Nanobody variants against an Enterobacterales excisionase

This site on the excisionase from Enterobacterales posed a problem of mixed chemistry. Its largely helical surface set aromatic and aliphatic side chains among charged ones, so a binder had to cover nonpolar patches while leaving polar groups a partner or access to water.

Target sequence: MINLDCIPISAYCQYTGESVEAINKRLQRQFWIEGVHVLKVNGAKERWIDLVEVSKWARRNKMNLSSLGG

Starting nanobody: ELQLVESGGGLVQAGGSLTVSCAASGDIIGVLIMGWSRQAPGKERELVAEITLLGRTNYADTVKGRFTISRDNAKNTLYLQMNSLKPEDTAMYYCAAIRNVDLKAEVHWGQGTQVTVSG

Modelled complex:
């Protein structure tokens, strides 16, 4: 079964507090990939975020900065 | 800085129930995934449960059907409801959050709350 946790980029920014600029920078630097983490859909007003792929990315790329509580 | 503070641990008899909580405060920007891990004496820390931004959950096989993870985004609080507790569930329970910061993801840990299951 396909996981369909995709939301508009504006909703993602509202939920996370992140800026669109941070997302664009990740795409520019190829940490996030167009067509994978961020989707353009013909006729859509704005780009969408695939939360499944973003979550996978975060799990793979996390730095353990707080193993001692902070 | 993101701070995670666990509470609600204690001593409980086998078959009992307990809820542990994790309050998140400070810089909560970019938090995507929150979760609970546990570490028993002499063992490695293991993932217990995690929950994503939109509420998708994942559980360790050893706790499926007994534990429920949830988050209250309005209160920035993560919960773990533990039912049908067994002595094997005895461990320090740690809250964790994975957040996006700039070009990378970071994991943050709390200090832990002790859960002890007797009998």
């Amino acid at each position: 079964m396909i996981n369909l946790d995709c939301i508009p980029i504006s909703a993602y920014c509202q939920y996370t507090g992140e800026s669109v600029e941070a997302i664009n920078k990740r795409l520019q630097r190829q940490f996030w990939i167009e067509g994978v983490h961020v989707l353009k859909v013909n006729g859509a007003k704005e780009r969408w975020i695939d939360l499944v792929e973003v979550s996978k990315w975060a799990r793979r790329n996390k730095m353990n900065l707080s193993s001692l509580g902070g | 800085e993101l701070q995670l503070v666990e509470s609600g641990g204690g001593l409980v008899q086998a078959g009992g129930s307990l809820t542990v909580s994790c309050a998140a405060s400070g810089d909560i920007i970019g938090v995507l995934i929150m979760g609970w891990s546990r570490q028993a004496p002499g063992k490695e820390r293991e993932l217990v449960a995690e929950i994503t931004l939109l509420g998708r959950t994942n559980y360790a096989d050893t706790v499926k059907g007994r534990f429920t993870i949830s988050r209250d985004n309005a209160k920035n609080t993560l919960y773990l409801q533990m039912n049908s507790l067994k002595p094997e569930d005895t461990a320090m329970y740690y809250c964790a959050a994975i957040r996006n910061v700039d070009l990378k993801a970071e994991v943050h840990w709390g200090q832990g709350t002790q859960v002890t299951v007797s009998g």

Binding was never measured; all structures and outcomes here were computed. Residues are numbered sequentially along each chain, without an antibody numbering scheme.

The first trial combined I29L and L32N in CDR1, and predicted affinity went down. Binder Ile29 had rested against target Gly17 and Glu18, and binder Leu32 against target Tyr12 and Val54. The variant could not be placed reliably. A polar asparagine may have suited the latter patch poorly, but neither change was tested alone.

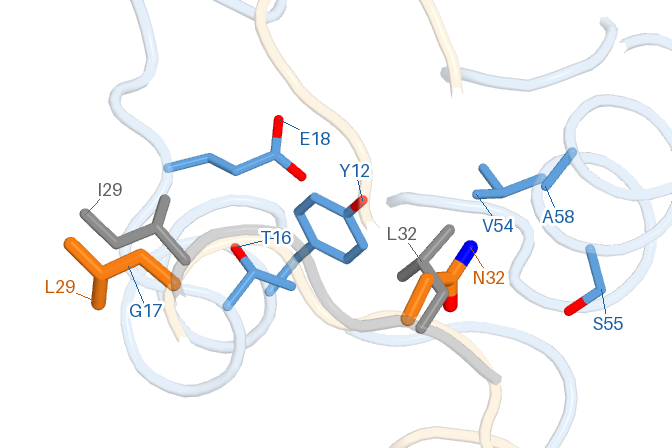
I29L and L32N near target Tyr12, Gly17, Glu18 and Val54, with old side chains gray, new ones orange and target residues blue. Dashes in these pictures mark polar contacts in a single prediction; a bond that most other predictions lack is treated as absent in the text.

With R56M and N100F in place, predicted binding fell below that of the start. Arg56 in CDR2 had formed a salt bridge with target Asp5, while Asn100 in CDR3 had hydrogen-bonded to target Tyr12 and Glu18. Neither replacement could make those bonds, but the variant's position was too uncertain to establish a cause.

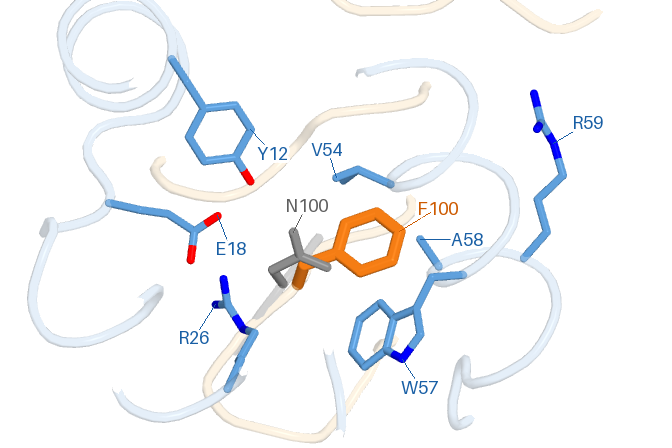
N100F, laid onto the earlier design's pose, near target Tyr12, Glu18, Arg26 and Trp57.

Relative to the start, V31I with K104Y made a better predicted binder, and both were carried forward. Binder residue 31 still only grazed target Thr16, and residue 104 still lay against target Met63. Tyrosine may have offered that methionine a broader surface, though the similar contacts left the gain largely unexplained.

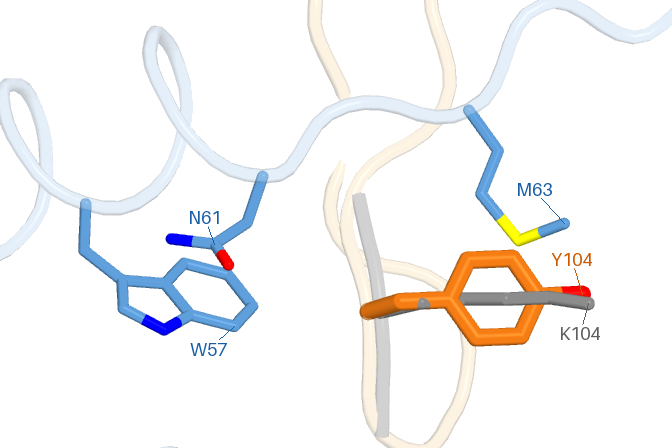
K104Y near target Trp57, Asn61 and Met63.

The binder with N100A was predicted to be far stronger than the best design so far, and the change was kept. Alanine gave up the hydrogen bonds to target Tyr12 and Glu18 and settled against target Trp57, which binder Leu32 now also reached. A methyl group probably fitted beside this ring better than an amide, whose hydrogen bonds may not have repaid the cost of shedding water. A need for small size would also fit the earlier phenylalanine result.

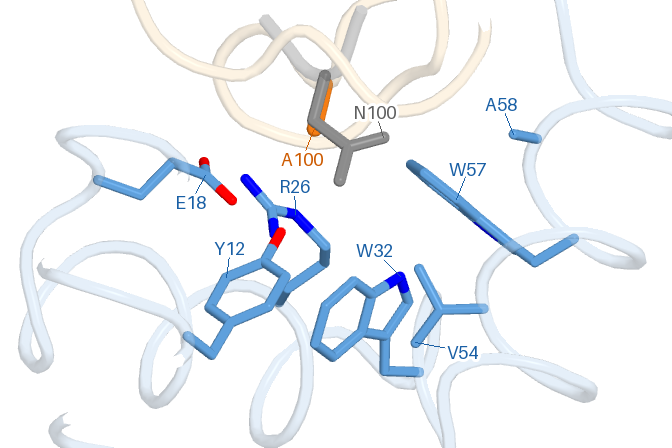
N100A near target Tyr12, Glu18, Arg26 and Trp57.

L53W with L103I was a large predicted impairment. In CDR2, Leu53 had touched target Tyr15, Thr16 and Leu51; tryptophan traded Thr16 for Ile7. In CDR3, isoleucine kept leucine's target partners, Lys25, Arg29 and Phe31, and added Arg26. Binder Leu32 meanwhile lost target Tyr12 and Val54, suggesting that one or both new shapes disturbed the fit of CDR1.

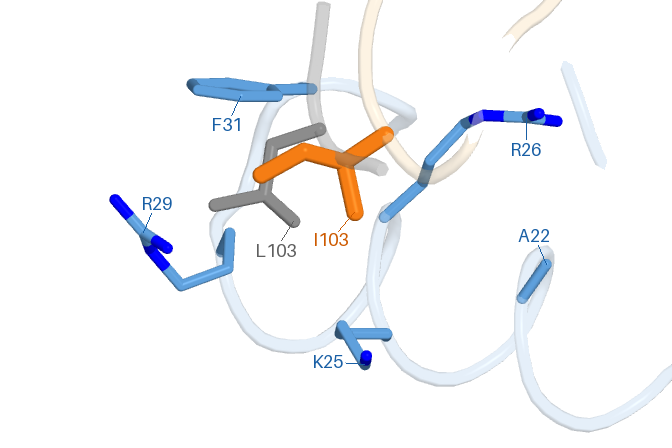
L103I near target Lys25, Arg26, Arg29 and Phe31.

For G30H with D102Q, the computed verdict was far worse. Binder Gly30 had shared a backbone hydrogen bond with target Thr16. Histidine bonded to the backbone of target Gly17 instead, and binder Ile29 lost both its contacts. Binder Gln102 lacked the aspartate's salt bridge to target Lys25. Either disruption could have mattered, and this trial did not separate them.

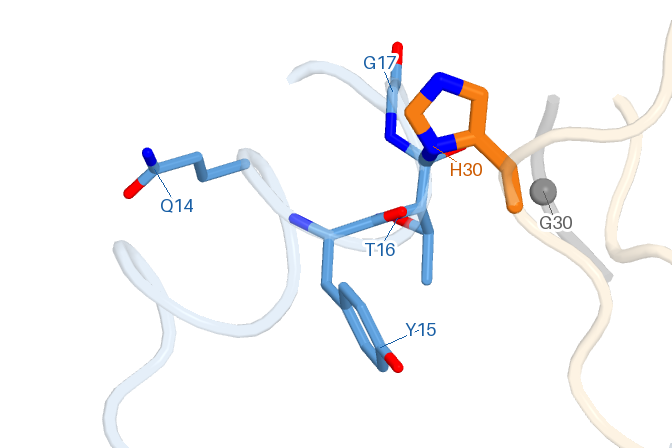
G30H near target Tyr15, Thr16 and Gly17, with the old binder laid onto the new pose.

L103W sent predicted affinity sharply down. Tryptophan retained leucine's partners and added target Arg26, but binder Asp102 lost its salt bridge and binder Ala105 lost its backbone hydrogen bond with target Met63. The bulky ring apparently found room at the expense of neighboring CDR3 residues.

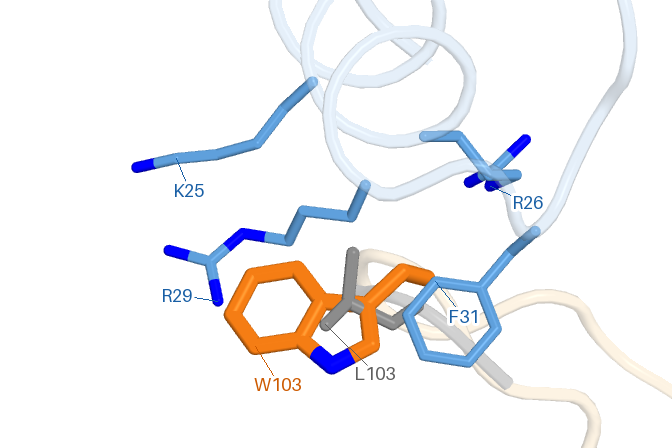
L103W near target Lys25, Arg26, Arg29 and Phe31.

With L53E in place, modelled binding fell steeply. Of leucine's target partners, glutamate kept Tyr15 but lost Thr16 and Leu51. A carboxylate is costly to remove from water, and this mostly nonpolar patch probably offered little compensation.

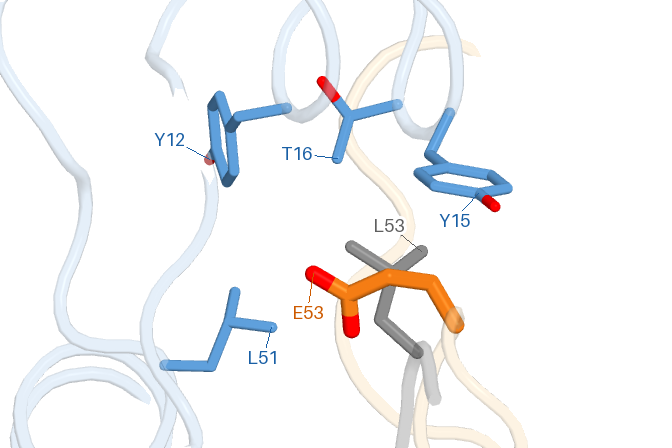
L53E near target Tyr12, Tyr15, Thr16 and Leu51.

Relative to the best design so far, I29T with E106V made a better predicted binder, and both were retained. Threonine lay against target Gly17 and Glu18, as isoleucine had. Binder Glu106 had merely brushed target Met63, whereas valine packed against target Leu65. That nonpolar contact was a plausible source of the gain, although threonine could also have contributed.

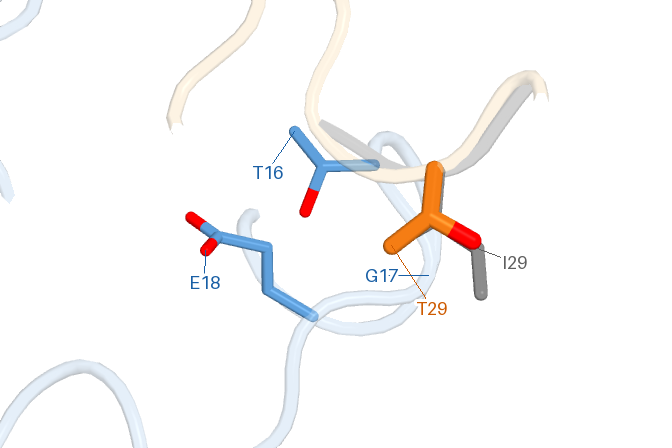
I29T near target Thr16, Gly17 and Glu18.

The binder with L53Q was predicted to be weaker than the best design so far. Leucine by now contacted target Tyr12, Tyr15, Thr16 and Leu51, while glutamine only skimmed Tyr15 and Thr16. Even without a charge, a polar side chain seemed a poor match here.

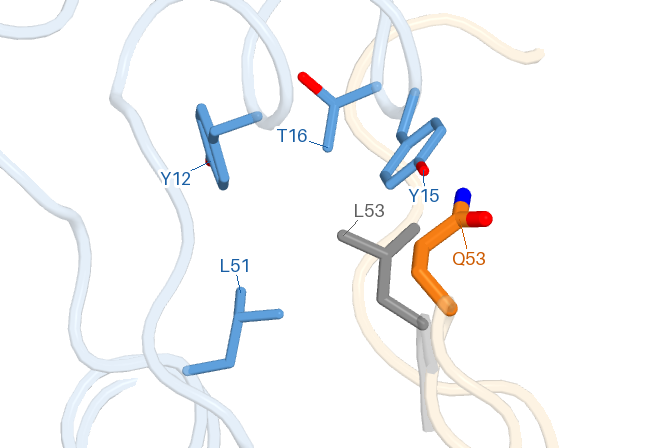
L53Q near target Tyr12, Tyr15, Thr16 and Leu51.

L53F with Y104G amounted to a large computed setback. Phenylalanine kept all of leucine's partners and added target Ile7. Binder Tyr104 had covered target Phe31 and Met63, but glycine managed only a faint contact with target Trp57, and the salt bridge to target Lys25 disappeared. Lost aromatic packing and a looser CDR3 were possible causes, as was the added bulk in CDR2.

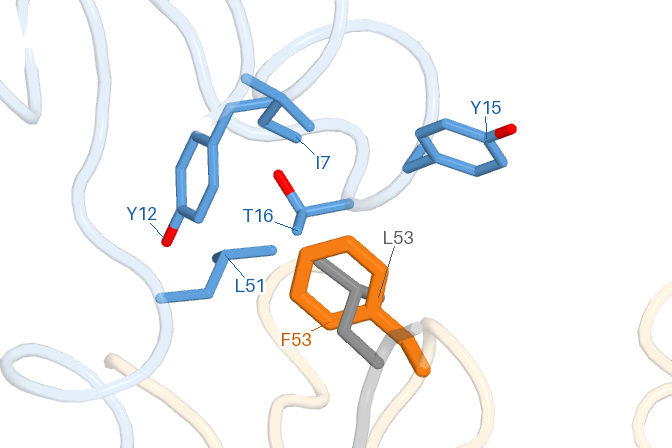
L53F near target Ile7, Tyr12, Tyr15, Thr16 and Leu51.

For D102K, the prediction was essentially no difference, and aspartate stayed. Reversing the charge removed the salt bridge to target Lys25 but preserved the hydrogen bond from the binder's backbone to target Arg26. The bridge therefore seemed dispensable, which made G30H the likelier cause of the earlier paired loss.

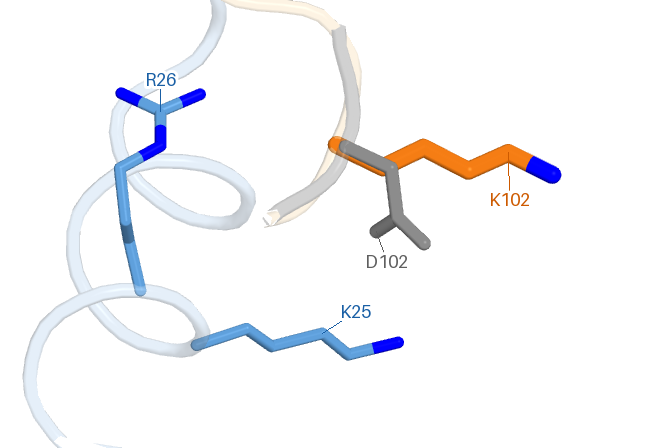
D102K near target Lys25 and Arg26.

L103R drove expected affinity far down. Leucine had lain against target Lys25, Arg29 and Phe31. Arginine kept the Phe31 contact but brought its positive charge close to Arg29, and repulsion probably unsettled the loop. Binder Tyr104 lost target Phe31, and binder Val107 lost target Asn64.

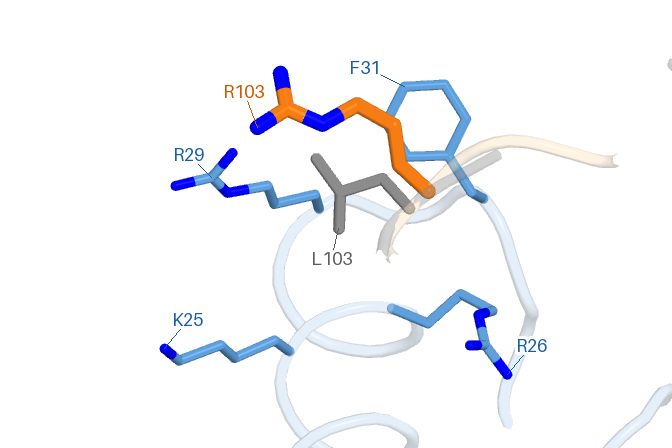
L103R near target Lys25, Arg26, Arg29 and Phe31.

With I33G and L53F in place, predicted binding dropped greatly. Ile33 in CDR1 had leaned on target Ser55 and Arg59, whereas glycine made no lasting contact. Phenylalanine again added target Ile7, and binder Leu32 lost target Trp57. Removing the isoleucine side chain may have loosened CDR1, but phenylalanine was never tried alone, so its share remained unknown.

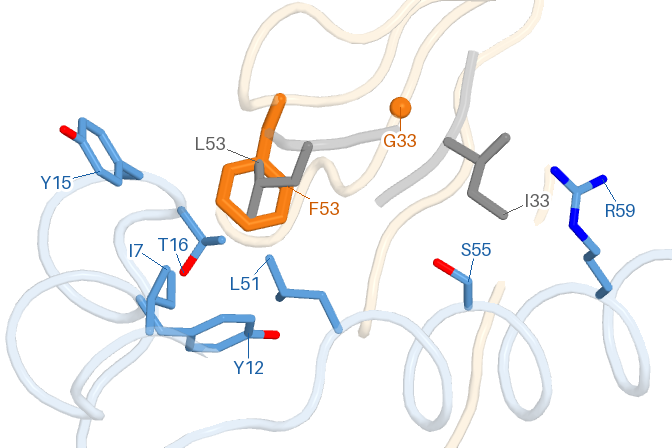
I33G and L53F near target Ile7, Tyr15, Leu51, Ser55 and Arg59.

Relative to the best design so far, T29L with A105Q made a much poorer predicted binder. Leucine kept target Gly17 but lost Glu18. Binder Ala105 had nestled against target Trp57, Ala58 and Lys62; glutamine lost Lys62 and the backbone bond to target Met63. The binder shifted, and its Ala100 left target Trp57. Glutamine may have been too long for this space, though neither change was isolated.

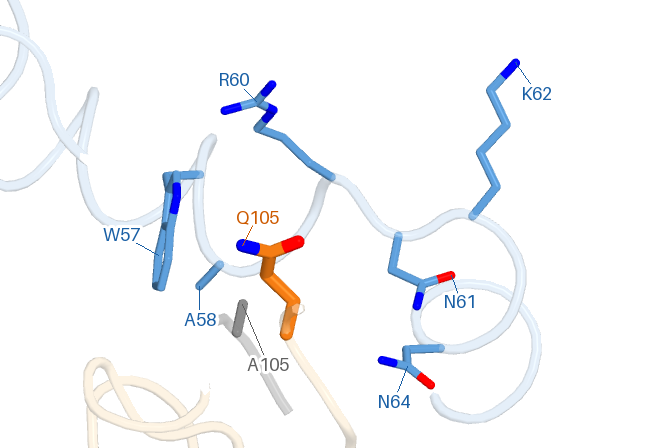
A105Q near target Trp57, Ala58 and Lys62.

I33L was predicted to be a wash and was not kept. Leucine held target Arg59 but lost Ser55, suggesting some tolerance for a different aliphatic shape.

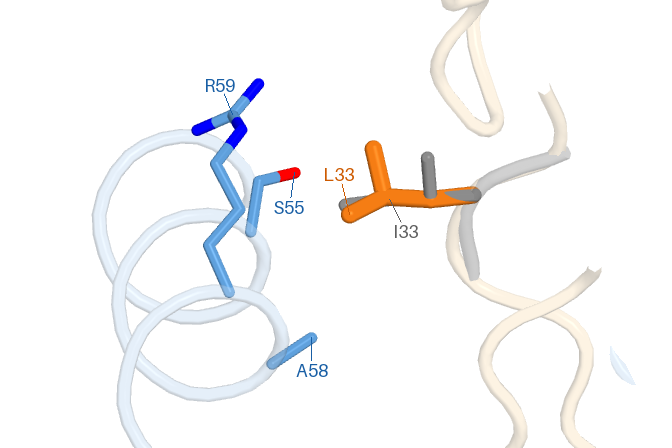
I33L near target Ser55, Ala58 and Arg59.

The best design overall carried I29T, V31I, N100A, K104Y and E106V. It was predicted to bind far better than the start, with a confidently modelled interface.

Final sequence: ELQLVESGGGLVQAGGSLTVSCAASGDITGILIMGWSRQAPGKERELVAEITLLGRTNYADTVKGRFTISRDNAKNTLYLQMNSLKPEDTAMYYCAAIRAVDLYAVVHWGQGTQVTVSG

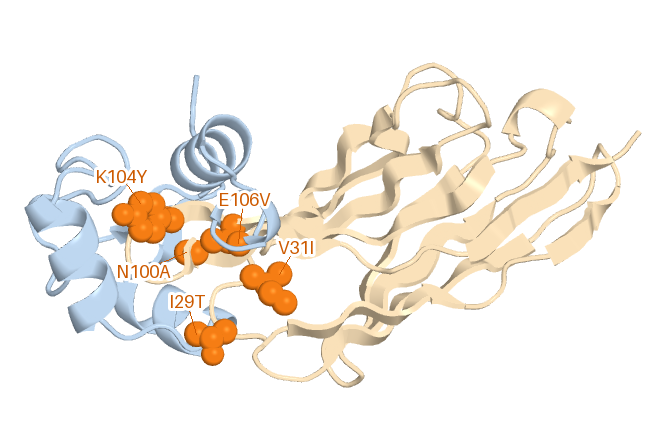
The final complex, with the target pale blue, the binder pale orange and side chains differing from the start as orange spheres.

The predictions favored compact nonpolar side chains at the binder's main contacts. The clearest cases were Ala100 against target Trp57, Leu53 against target Tyr12, Tyr15 and Leu51, and Leu103 against target Lys25, Arg29 and Phe31. Paired changes gave less certain support to binder Leu32, an aliphatic residue at 33, Tyr104 and Val106, and to small Gly30 and Ala105, whose backbones bonded to target Thr16 and Met63. The charge at binder position 102 mattered little, while the salt bridges from binder Glu50 to target Arg59 and binder Arg56 to target Asp5 were never tested alone. The predictions argued against polar residues at binder position 53, asparagine at 100, and a bulky ring or positive charge at 103.